Student: What is the target?

Tutor: It is YjhB, a NUDIX-family ADP-ribose pyrophosphatase from Actinomycetes, or possibly one domain of it. The site combines a tryptophan-bearing helix with neighboring strands and loops.

Student: The target sequence is: MIRAGVVLLSEHGIAAIERVRDGRTYHVLPGGQVEDGESPAEAARREVHEELGLLVKIRAAVAVVHFGDSTQHYFVADMIGGEFGTGDGPELDSPVDSERGSYRAVWLPVTDLAACDLRPRPIATALQTAPDPWWLLEGWMETPVVLEESG

The starting design, a 92-residue minibinder, is: MLKNYKKIEIKSEEELYNNLVELLGGKKEEAERVLKGVLKRKEKGSWMSLTRAIGEEFDLNFEEALKKLKNGHAVLRFDPETPFEAILYIKI

In silico complex, binder last:
Amino acid sequence: MIRAGVVLLSEHGIAAIERVRDGRTYHVLPGGQVEDGESPAEAARREVHEELGLLVKIRAAVAVVHFGDSTQHYFVADMIGGEFGTGDGPELDSPVDSERGSYRAVWLPVTDLAACDLRPRPIATALQTAPDPWWLLEGWMETPVVLEESG
Amino acid sequence: MLKNYKKIEIKSEEELYNNLVELLGGKKEEAERVLKGVLKRKEKGSWMSLTRAIGEEFDLNFEEALKKLKNGHAVLRFDPETPFEAILYIKI
Repeated sequence: MIRAGVVLLSEHGIAAIERVRDGRTYHVLPGGQVEDGESPAEAARREVHEELGLLVKIRAAVAVVHFGDSTQHYFVADMIGGEFGTGDGPELDSPVDSERGSYRAVWLPVTDLAACDLRPRPIATALQTAPDPWWLLEGWMETPVVLEESG
Repeated sequence: MLKNYKKIEIKSEEELYNNLVELLGGKKEEAERVLKGVLKRKEKGSWMSLTRAIGEEFDLNFEEALKKLKNGHAVLRFDPETPFEAILYIKI
């Protein structure tokens, strides 16, 4: 399975989707499955619009995360339009079925990523522990990393 | 909001230049070079690392480029709509 998502950093922190499932709260970077006929970058841009309500420009691939049989491609993106929190994608259209969970767009301060259980964890840990997340992402734009997620 | 950053609103190229001179320790020729590189790469709504911009202009790695900045790492965020408006974030 191929997934694509974004690392969207702003003065408010990292854009994420808050999920509550089975009494547990965690966060994921915005993203989803790559559909037939689109590139991972196109999927990342589409998913950001669907989940966050934002129009973004994809700047660069920064990470590939392996998690079981899943391969996840992450990109750095810049906001060029839209309004945060106005997403209307399929994953956000299940209020009747939300008894098992809830979904909302949030900004996470970089200091809080581990406490918020942001997934993928290797990216969250790297961002939180770096001397500066901007420096970290600059390095990954020049030399993308391959990371492993363990469950 | 990033906790460890000072925020400066930039409303013109001249204001950006003046802040670059300050960040580079008063070195006007270097600030002019960095400004040209920043303006060439500027895009509405984008962020840009000034540390990277310095590294590109002077062929420096991250640590060397960081040492040129008076106050540490600095980042620009360009306004999504208004030309020549930006927010300068300086790590404190």

Where does the evidence come from?

Tutor: All structures and mutation effects here are computed, not measured. Each candidate is compared with the parent, the best binder design so far.

Student: What do Tyr5→Asp, Val75→Gly and Arg77→Lys do?

Tutor: The candidate ranks lower. In the parent's strands, Tyr5 grazes target Trp134, Val75 rests against it, and Arg77 forms a salt bridge with target Glu11. The new complex cannot be placed reliably, so lost cover for the tryptophan is only a possible cause.

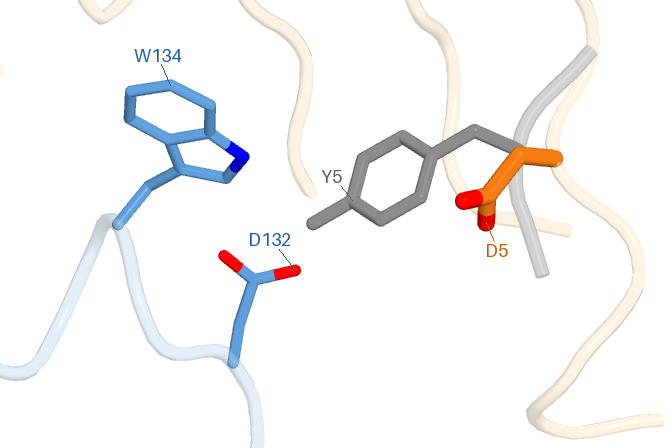
Tyr5→Asp overlaid on the parent's pose near target Asp132 and Trp134, with the old side chain gray, the new orange and target residues blue. Each close-up shows one of several predicted models, with close polar atoms joined by dashes; the description keeps to bonds found in a majority of the models.

Student: And Trp47→Phe, Phe62→Gln and Lys91→Pro?

Tutor: Predicted affinity is much higher, making this the parent. Loop residue Phe47 keeps the tryptophan's contact with target Trp134 and backbone hydrogen bond to target Arg59, and adds target Ser10. Where helical Phe62 only brushed target Trp135, glutamine packs against it and target Pro131 and Asp132, hydrogen-bonding to the Asp132 backbone. Pro91 gives up a marginal contact with target Pro131. A closer fit at 47 and 62 is plausible, but no mutation is isolated.

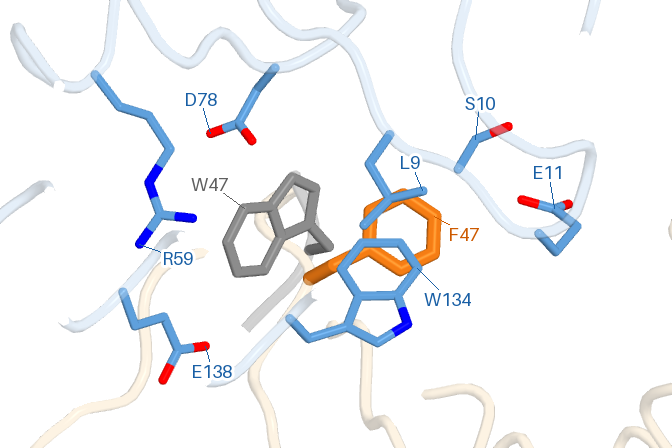
Trp47→Phe among target Ser10, Arg59 and Trp134.

Student: What about Pro80→Arg?

Tutor: It is favored by the calculation and carried forward. The loop proline had no lasting contact, whereas arginine lies against target Ile80. Its long side chain probably supplies the reach.

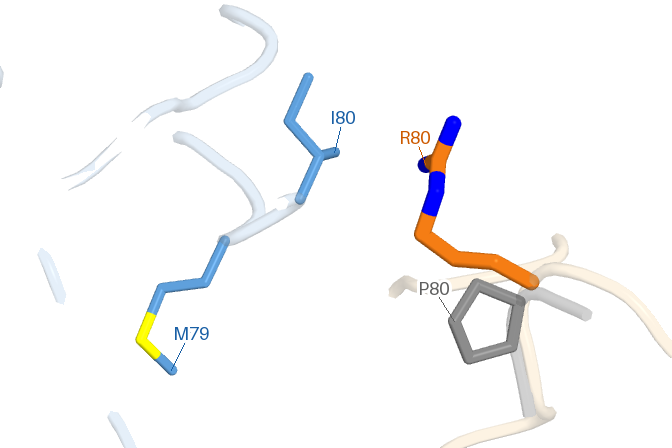
Pro80→Arg beside target Met79 and Ile80.

Student: How do Asn18→Lys, Asn19→Val and His73→Pro fare?

Tutor: This is expected to be a weaker binder. Helix positions 18 and 19 make no stable target contact before or after. In a loop, His73 touches target Asp132 and Trp134, while proline keeps only Asp132. Binder Lys7 also loses its salt bridge to target Glu11.

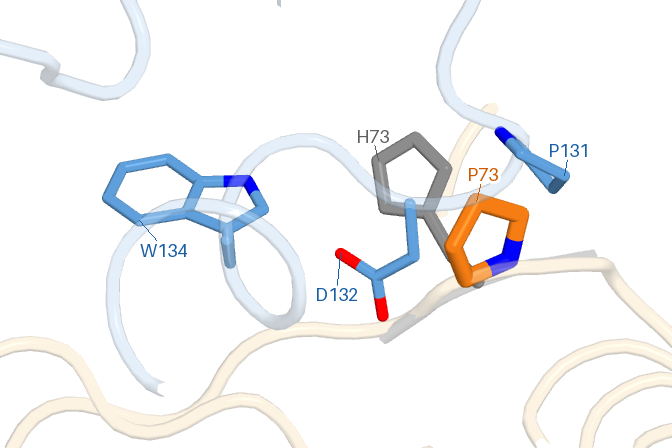
His73→Pro near target Pro131, Asp132 and Trp134.

Student: And His73→Pro alone?

Tutor: It ranks far lower. The contact with target Trp134 goes again, as does the backbone hydrogen bond from binder Phe47 to target Arg59. In this parent, proline may disturb the fit beyond its own loop.

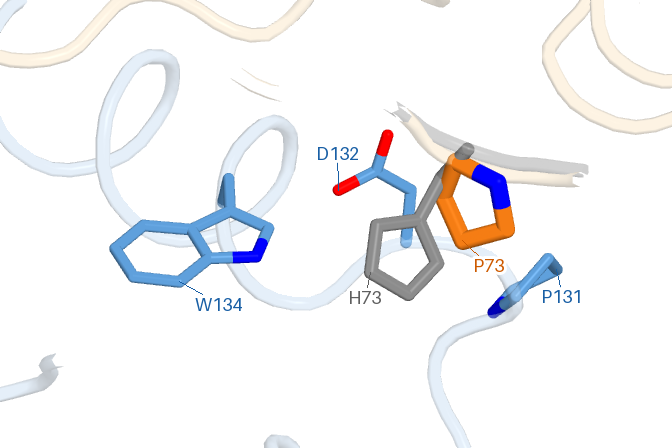
His73→Pro alone, beside target Asp132 and Trp134.

Student: What of Glu43→Arg, Gln62→Ala and Leu66→Phe?

Tutor: The model finds binding much less likely. Loop residue 43 trades a salt bridge with target Arg59 for a positive charge close to it. Ala62 keeps its packing but cannot hydrogen-bond to the target Asp132 backbone. In the same helix, Phe66 only skims target Pro131, where leucine sat snugly. Any of these could contribute.

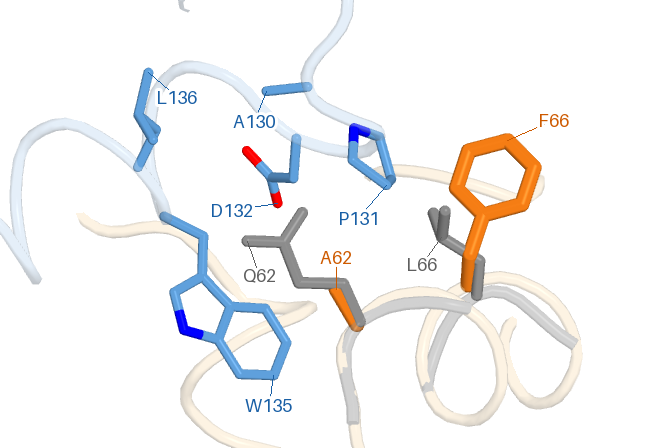
Gln62→Ala and Leu66→Phe near target Pro131, Asp132 and Trp135.

Student: What happens with Gly45→Ser, Ser46→Arg and Tyr89→Gln?

Tutor: Predicted affinity is far lower, and no dependable pose emerges. In the parent's loop, Gly45 grazes target Asp78 and Ser46 hydrogen-bonds to target Arg59 and Asp78, while strand residue Tyr89 leans on target Glu11. Arginine at 46 might crowd or repel target Arg59.

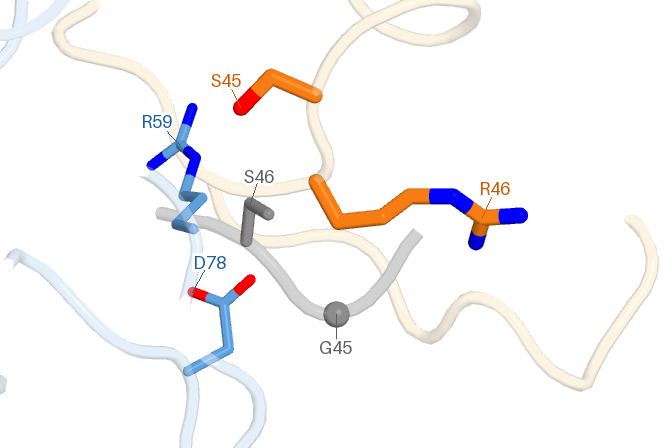
Ser46→Arg and Gly45→Ser overlaid on the parent's pose by target Arg59 and Asp78.

Student: And Ser46→Glu, Phe47→Tyr and Thr51→Asp?

Tutor: They are strongly disfavored by the calculation, and the binder's placement is uncertain. The mutations alter the loop that meets target Arg59 and Trp134, plus a helical threonine that packs against target Trp135 and hydrogen-bonds to target Asp132. Carboxylates at 46 and 51 could be repelled by target Asp78 and Asp132, respectively.

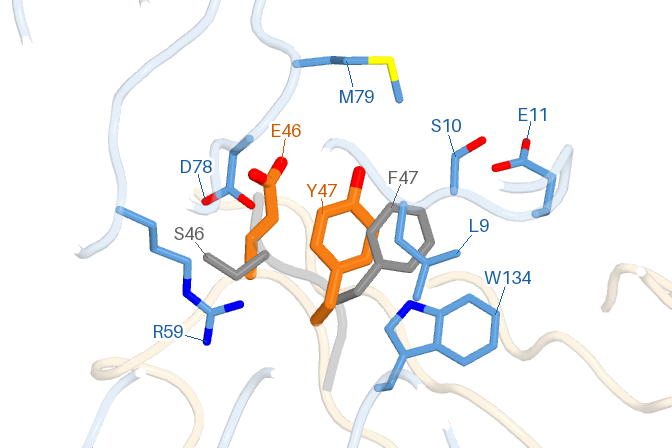
Phe47→Tyr and Ser46→Glu overlaid on the parent's pose near target Arg59, Asp78 and Trp134.

Student: What does Asp79→Asn do?

Tutor: It ranks lower. Neither residue at this loop position keeps hold of the target, so the contacts offer no explanation.

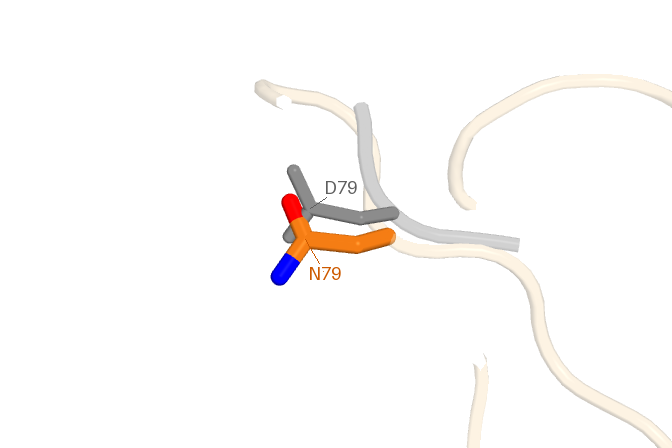
Asp79→Asn, with no target residue close enough to draw.

Student: What about Phe58→Leu, His73→Pro and Asp79→Asn together?

Tutor: Predicted affinity is higher, and this becomes the parent. Helix position 58 and loop position 79 have no persistent target contact before or after, and Pro73 again keeps target Asp132 but loses Trp134. The contacts do not explain the gain. Since the other two mutations each ranked lower alone, Leu58 may change how the binder accommodates them, but it is never tested separately.

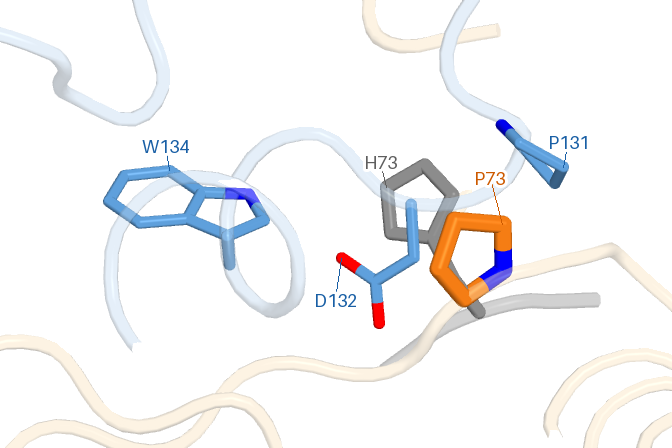
His73→Pro in the combined candidate, near target Asp132 and Trp134.

Student: And Tyr5→Val, Arg52→Met and Leu60→Met?

Tutor: This is expected to be a much weaker binder, with no trustworthy arrangement of the complex. In the parent, Tyr5 rests on target Glu11 and loop residue Leu60 brushes target Trp135. Helical Arg52 lies against that tryptophan and forms salt bridges with target Glu138 and Glu142. Neutral methionine cannot replace those, a plausible cost.

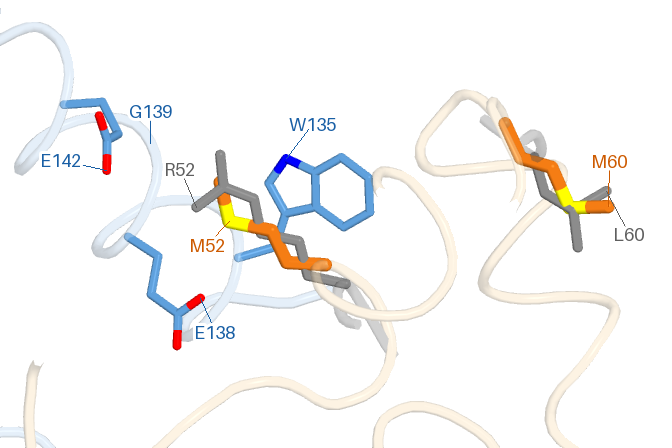
Arg52→Met and Leu60→Met near target Trp135, Glu138 and Glu142.

Student: How about Leu2→Trp, Asn61→Arg and Arg80→Met?

Tutor: By the model, this candidate is less likely to bind. All three lie in loops. Leu2 nestles against target Val110 and Pro133, whereas tryptophan meets target Glu11 instead. Arg61 loses the asparagine's faint contact with target Trp135. Met80 retains neither the packing on target Ile80 nor the hydrogen bond to its backbone, suggesting that length alone is not enough there.

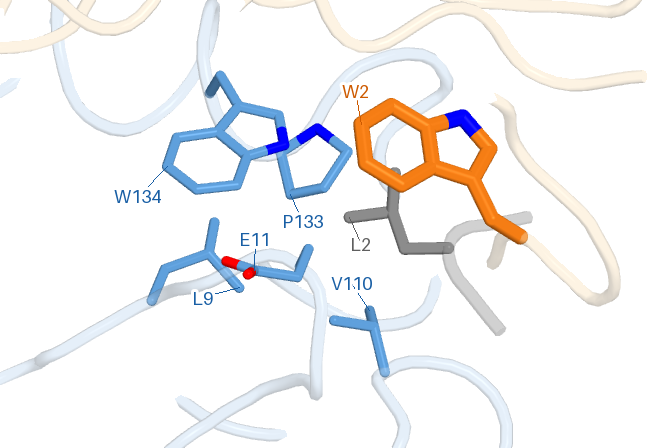
Leu2→Trp among target Glu11, Val110 and Pro133.

Student: What does Tyr5→His do?

Tutor: It is disfavored by the calculation. The smaller ring no longer rests on target Glu11, and binder Glu43 and Ser46 both let go of target Arg59. Tyrosine may help hold the whole binder in position.

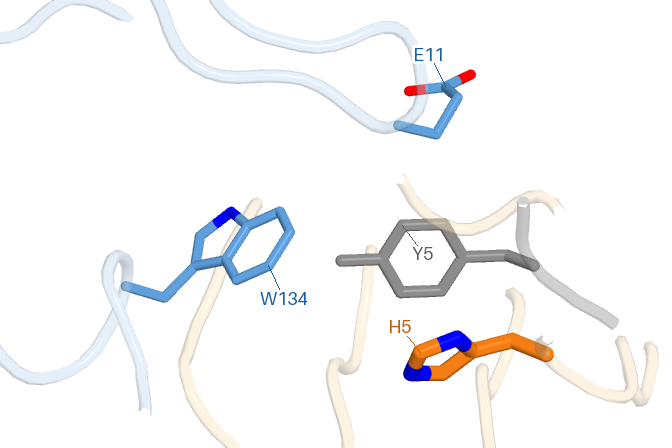
Tyr5→His near target Glu11 and Trp134.

Student: And Leu66→Tyr?

Tutor: Predicted affinity is much lower. Tyrosine keeps target Pro131 and adds packing and a hydrogen bond to the backbone at target Asp132, but binder Glu43 and Ser46 lose target Arg59. The bulkier ring may shift the binder, so local gains need not help overall.

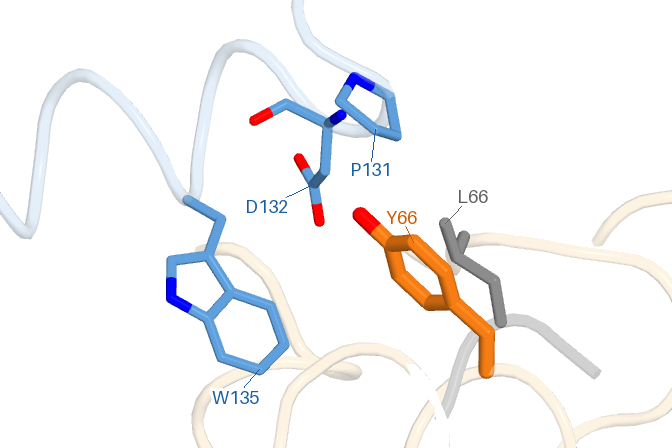
Leu66→Tyr beside target Pro131, Asp132 and Trp135.

Student: What about Ser46→Tyr, Phe47→Lys and Arg80→Val?

Tutor: The candidate ranks far lower. Tyr46 loses the serine's hydrogen bonds and only grazes target Asp78. Lys47 preserves the backbone bond to target Arg59 and contact with target Trp134, but drops target Ser10. Val80 no longer holds target Ile80. The blame cannot be divided among them.

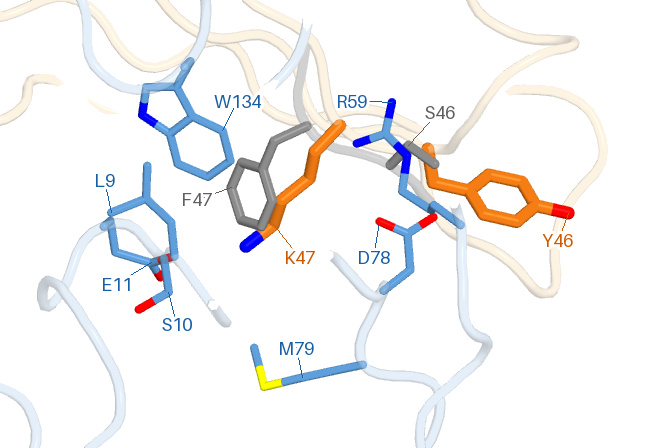
Phe47→Lys and Ser46→Tyr near target Ser10, Arg59, Asp78 and Trp134.

Student: Which design is best overall?

Tutor: The one carrying Trp47→Phe, Phe58→Leu, Phe62→Gln, His73→Pro, Asp79→Asn, Pro80→Arg and Lys91→Pro. It ranks far above the start, with a confidently predicted interface. Its sequence is: MLKNYKKIEIKSEEELYNNLVELLGGKKEEAERVLKGVLKRKEKGSFMSLTRAIGEELDLNQEEALKKLKNGPAVLRFNRETPFEAILYIPI

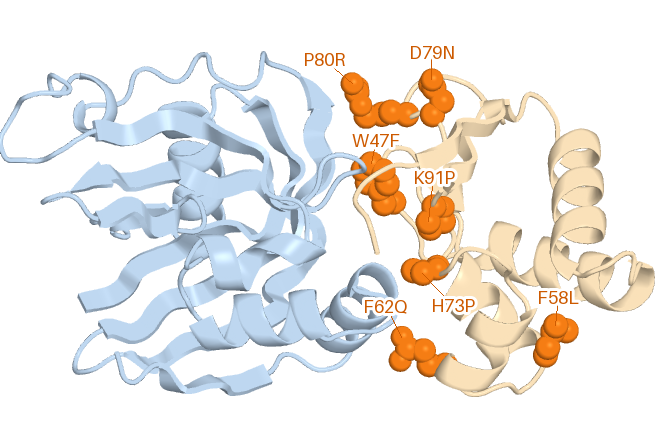
The final complex, with the target pale blue, the binder pale orange and side chains that differ from the start as orange spheres.

Student: So what does this target want from a binder?

Tutor: The predictions favor covering target Trp134 with binder Phe47 and Val75, and target Trp135 with Thr51, Arg52 and Gln62, whose amide also reaches the target Asp132 backbone. Binder Leu2 and Leu66 supply aliphatic packing, and Tyr5 and Tyr89 lay rings against target Glu11.

Around that patch, they favor matched polar groups: acidic Glu43 facing target Arg59, small Ser46 between target Arg59 and Asp78, basic Arg52 facing target Glu138 and Glu142, and long Arg80 reaching target Ile80.

They argue against aromatics at binder position 66, large or charged residues at 46, and mutations that loosen the hold on target Arg59. Much of this rests on grouped mutations, and Pro73 and Asn79 are favored only together with Leu58.